Engineer: How can a helix cover exposed leucines and isoleucines while accommodating the charged side chains around them? That is the problem at this site on a bacterial F420-non-reducing hydrogenase iron-sulfur subunit D domain-containing protein.

The target sequence is: MDIRKRSLALFYCQNVPQSGIKQRQGLEKLYGPSIKLFPLPCSGRLEPLHLLRALEEFADAAYVVTCPEGACRYFEGNLRARKRVELARKIIASIGLEEDRVGIVMNEKERQKSLADFAKELMSRVSGLRPSPVLRPRTGFEDPERKQGDKL

The starting 72-residue minibinder is: QPDLLERLKSLFDLLEKIDFENKEEAREFVRIFMVIVRMLMRRDDDSLSEEERRRLRRIYRELEERERRLRQ

Analyst: All structures and outcomes here are predicted, not measured, and real binding may differ. The binder's second helix lays I32, V35, I36, M39 and L40 across a patch that includes target L52, I91 and I95. Binder R38 and R42 form salt bridges with target E56, and the following loop reaches target P133 and R136.

Engineer: What does the first trial, I36A in the second helix, do?

Analyst: It ranks better and becomes the reference, the design that later mutations build on and are compared with. Isoleucine rests against target I91, whereas alanine only grazes I91 and I95. Meanwhile, binder I32 reaches target P48, binder M39 reaches target L55, and binder R43 gains a hydrogen bond to the target's G96 backbone. Less bulk may let the helix settle more snugly.

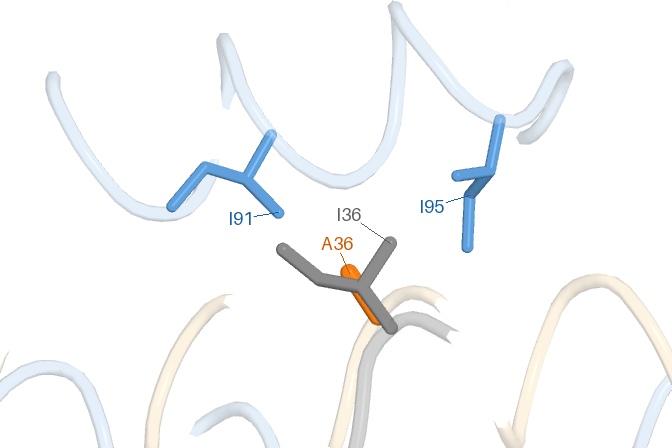
I36A beside target I91 and I95, with the old side chain gray, the new one orange and target residues blue. The close-ups each come from a single predicted structure, whose polar contacts are dashed; only those that persist from model to model count as bonds in the text.

Engineer: What about F29L, L40D and D45N together?

Analyst: That combination ranks worse. In the second helix, position 29 still brushes target L87 and position 40 still meets target I95. Loop position 45 has no stable contact either way, but binder D44 loses its contact and backbone hydrogen bond with target P133. Placing a carboxylate against hydrophobic I95 is a plausible cost, though it is not isolated.

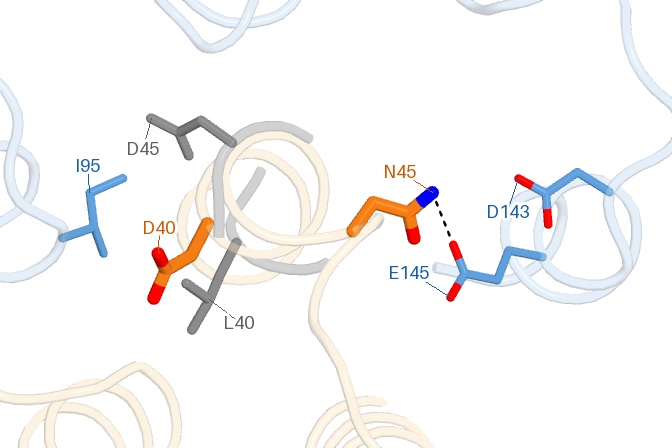
D45N and L40D with target I95, D143 and E145, the old binder overlaid on the new pose.

Engineer: And L4N, in the first helix?

Analyst: It is predicted to be harmless, with no gain, so the reference stays. Asparagine contacts target I95, where leucine has no lasting partner, while binder R42 loses its salt bridge to target E56.

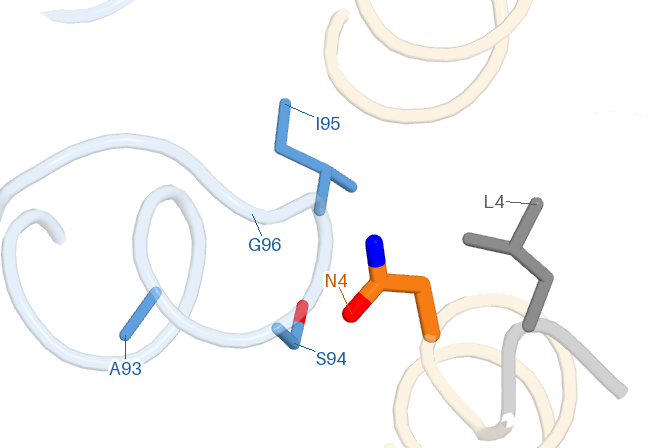
L4N near target A93, S94, I95 and G96, the old binder overlaid on the new pose.

Engineer: How do R7W, R38A and D44A fare?

Analyst: They rank about level with the reference. The pose shifts, and in the first helix tryptophan adds hydrogen bonds to target S94 and contact with I95. Binder A38 gives up the salt bridge to target E56. Binder A44 loses the one to target R136 but keeps its backbone hydrogen bond to P133. Either those bridges matter little or the gains offset them.

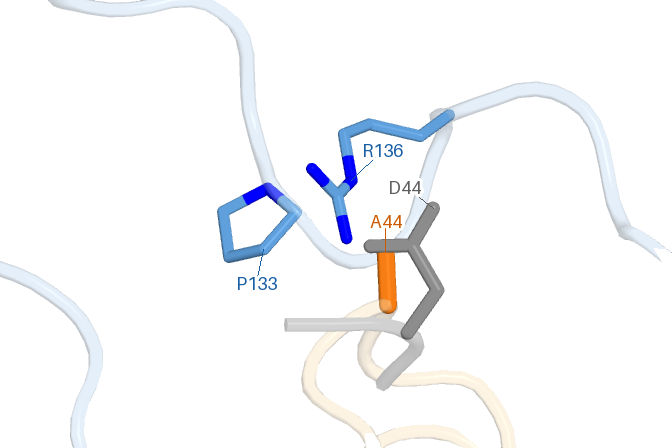
D44A with target P133 and R136, the old binder overlaid on the new pose.

Engineer: What happens with F29N alone?

Analyst: The ranking hardly moves. Phenylalanine's light touch on target L87 disappears, as does binder D44's packing against target P133. Neither seems essential here.

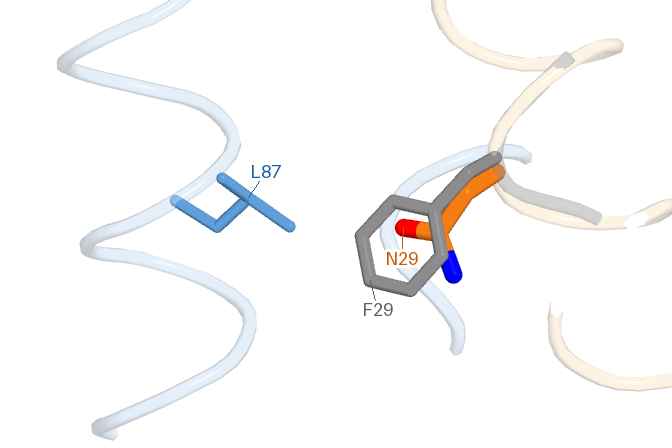
F29N beside target L87.

Engineer: Suppose L4N returns, with L8F and R43A.

Analyst: The set is predicted to be helpful, and all three join I36A in the reference. Binder N4 meets target I95 and F8 skims S94 and I95, where neither leucine has a stable contact. At the end of the second helix, R43's hydrogen bonds to the target backbone at I95 and G96 give way to one from A43's own backbone to target R136, with P133 still alongside. Binder R42 loses its bridge to target E56 and approaches the like-charged R138. Since L4N alone is neutral, the gain probably involves the other mutations, but neither is isolated.

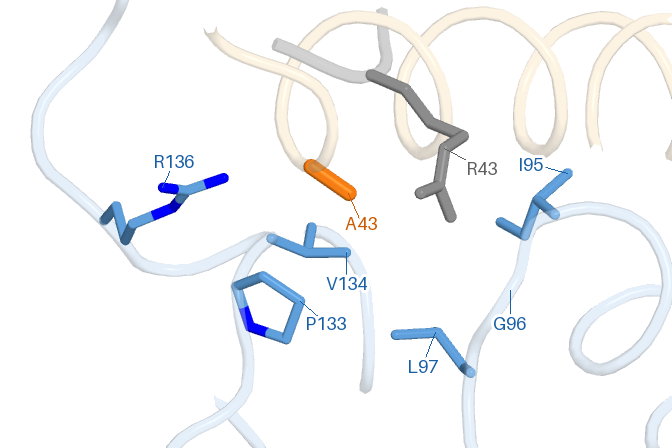
R43A among target I95, G96, L97, P133, V134 and R136.

Engineer: What comes of R7S, A43V and Y60L?

Analyst: They rank about the same and are not kept. Serine preserves the contact with target S94. Valine keeps target P133 and adds L97, but loses the hydrogen bond to R136, perhaps an even trade. Position 60, in the binder's third helix, stays off the interface.

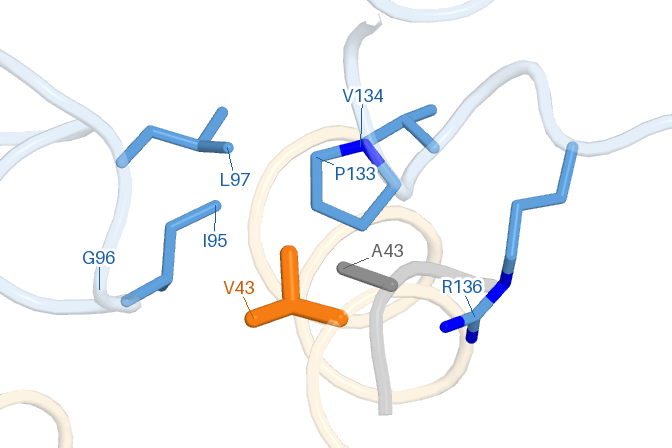
A43V among target I95, G96, L97, P133, V134 and R136.

Engineer: And R7K by itself?

Analyst: This mutation is predicted to be neutral. Lysine retains the charge but has only a glancing contact with target S94, suggesting that arginine's closer fit contributes little.

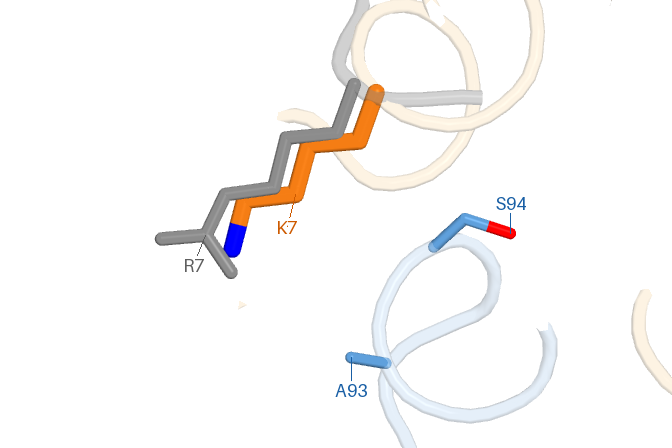
R7K near target A93 and S94.

Engineer: How about R7F, F8L and F33Y?

Analyst: There is no real change in rank. In a shifted pose, binder F7 covers target I95 as well as S94, L8 loses phenylalanine's faint contacts, and Y33 in the second helix keeps target I91. Binder N4 leaves I95, while binder A43 gains target V134. Phenylalanine at position 8 looks dispensable, at least in this company.

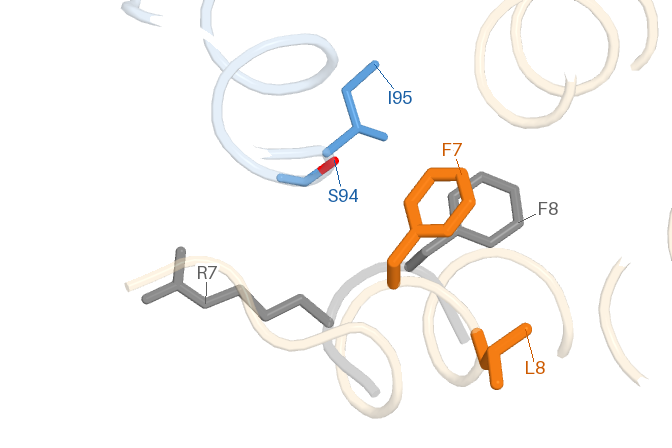
R7F and F8L with target S94 and I95, the old binder overlaid on the new pose.

Engineer: What do A36V, L40F and R42N do?

Analyst: Together they are predicted to be harmful. Valine presses more closely than alanine on target I91 and I95, and phenylalanine keeps leucine's contact with I95, but binder I32 loses target I91. Asparagine only skims target P133 and V134, where arginine lies against V134 and R138. Added bulk may unseat the helix, or the shorter side chain at 42 may cover too little.

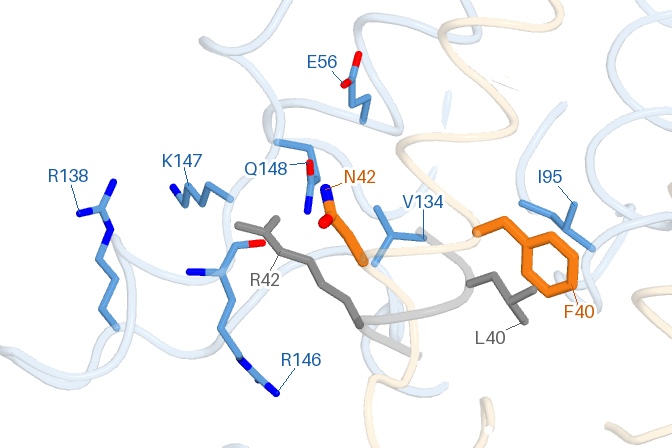
R42N and L40F with target residues including E56, I95, V134 and R138.

Engineer: And M39R, L40F and Y60F?

Analyst: That design ranks far worse. It has no reliable placement on the target, so its contacts cannot be read. In the reference, binder M39 nestles among target L55, E56, I95 and V134. Burying a charge in that largely nonpolar spot is a likely problem, although the other mutations may contribute.

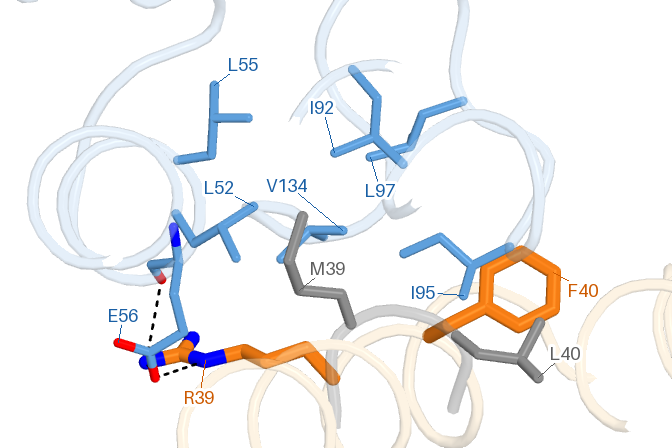
M39R and L40F with target residues including L55, E56, I95 and V134.

Engineer: Where do R7N, E28D and L40P land?

Analyst: They rank far below the reference. Binder N7 still meets target S94 and P40 still meets I95. In the second helix, D28 loses glutamate's proximity to the like-charged target E47, and binder I32 loses target I91. These contacts hardly explain so large a drop. Proline, lacking a backbone amide hydrogen, may disrupt the binding helix.

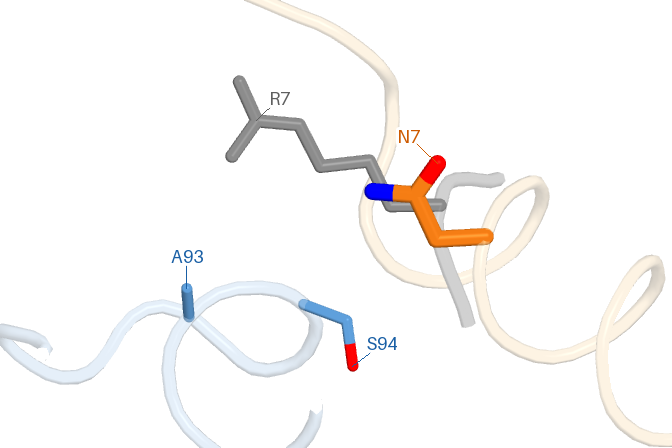
R7N near target A93 and S94.

Engineer: What if E28D comes with R38E and L40A?

Analyst: The result ranks worse. Binder D28 has no stable contact, E38 replaces the salt bridge to target E56 with a like-charge pairing, and A40 offers target I95 a smaller side chain. The pose shifts, and although binder R42 regains its bridge to E56, binder I32 loses target L52 and I91. Repulsion and thinner hydrophobic cover could both matter.

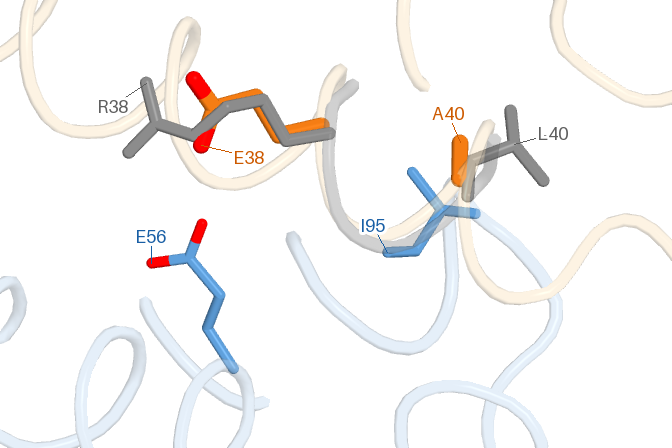
R38E and L40A with target E56 and I95, the old binder overlaid on the new pose.

Engineer: What does E24H do?

Analyst: It is predicted to be harmless, without improving on the reference. Neither glutamate nor histidine at this second-helix position holds a contact with the target.

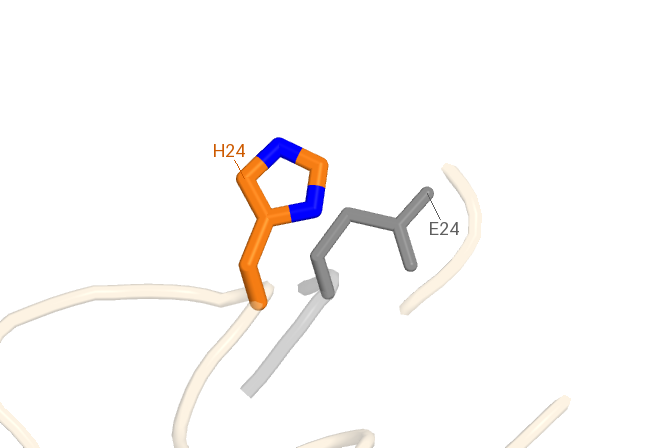
E24H, with no target residue near enough to draw.

Engineer: And I18A?

Analyst: It ranks about the same. This residue lies in the loop between the binder's first two helices and stays clear of the interface at either size.

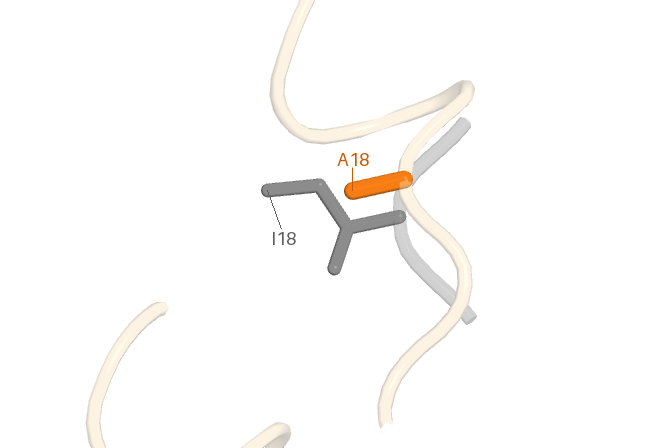
I18A, with no target residue near enough to draw.

Engineer: How does N4P fare?

Analyst: The rank is essentially unchanged. Asparagine's contact with target I95 fades to a light touch on S94 and I95. Proline may be tolerated because a helix's opening turn has less need of backbone hydrogen-bond donors.

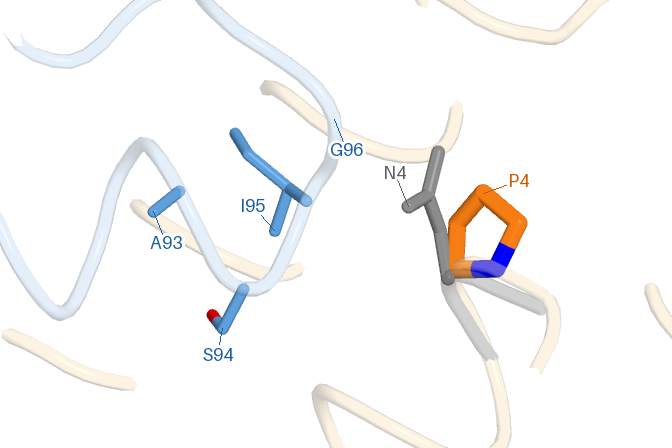
N4P near target A93, S94, I95 and G96.

Engineer: Which design is best overall?

Analyst: The one carrying L4N, L8F, I36A and R43A. It ranks far better than the start, and its interface is predicted with confidence.

Its sequence is: QPDNLERFKSLFDLLEKIDFENKEEAREFVRIFMVAVRMLMRADDDSLSEEERRRLRRIYRELEERERRLRQ

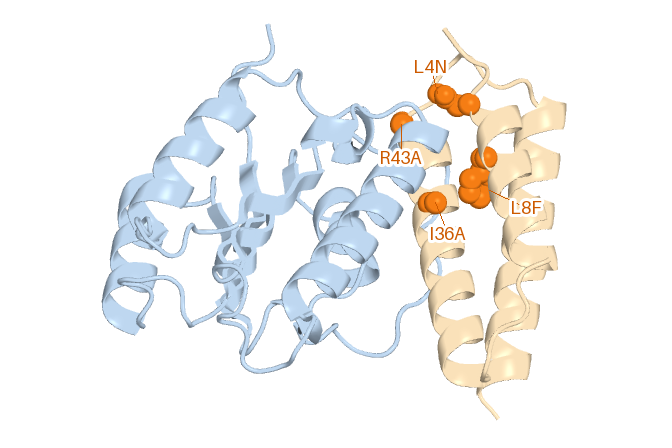
The final complex, with the target pale blue, the binder pale orange and side chains that differ from the start as orange spheres.

Engineer: So what does this target want from a binder?

Analyst: The predictions favor an unbroken helix with a nonpolar face. Binder I32 covers target P48, L49, L52 and I91, flanked by binder F33 and V35. Binder M39 sits among target L55, I95 and V134, and binder L40 also covers I95. Within that face, position 36 does better small, the only gain traced to a single mutation. At binder position 43, alanine or valine suits the surface by target P133, while positions 4 and 7 accept varied side chains.

The predictions argue against charge at binder position 39, an acid at 38 facing target E56, and replacing L40, especially with proline. Those cautions are inferences from combined mutations, although every trial that changes L40 ranks worse.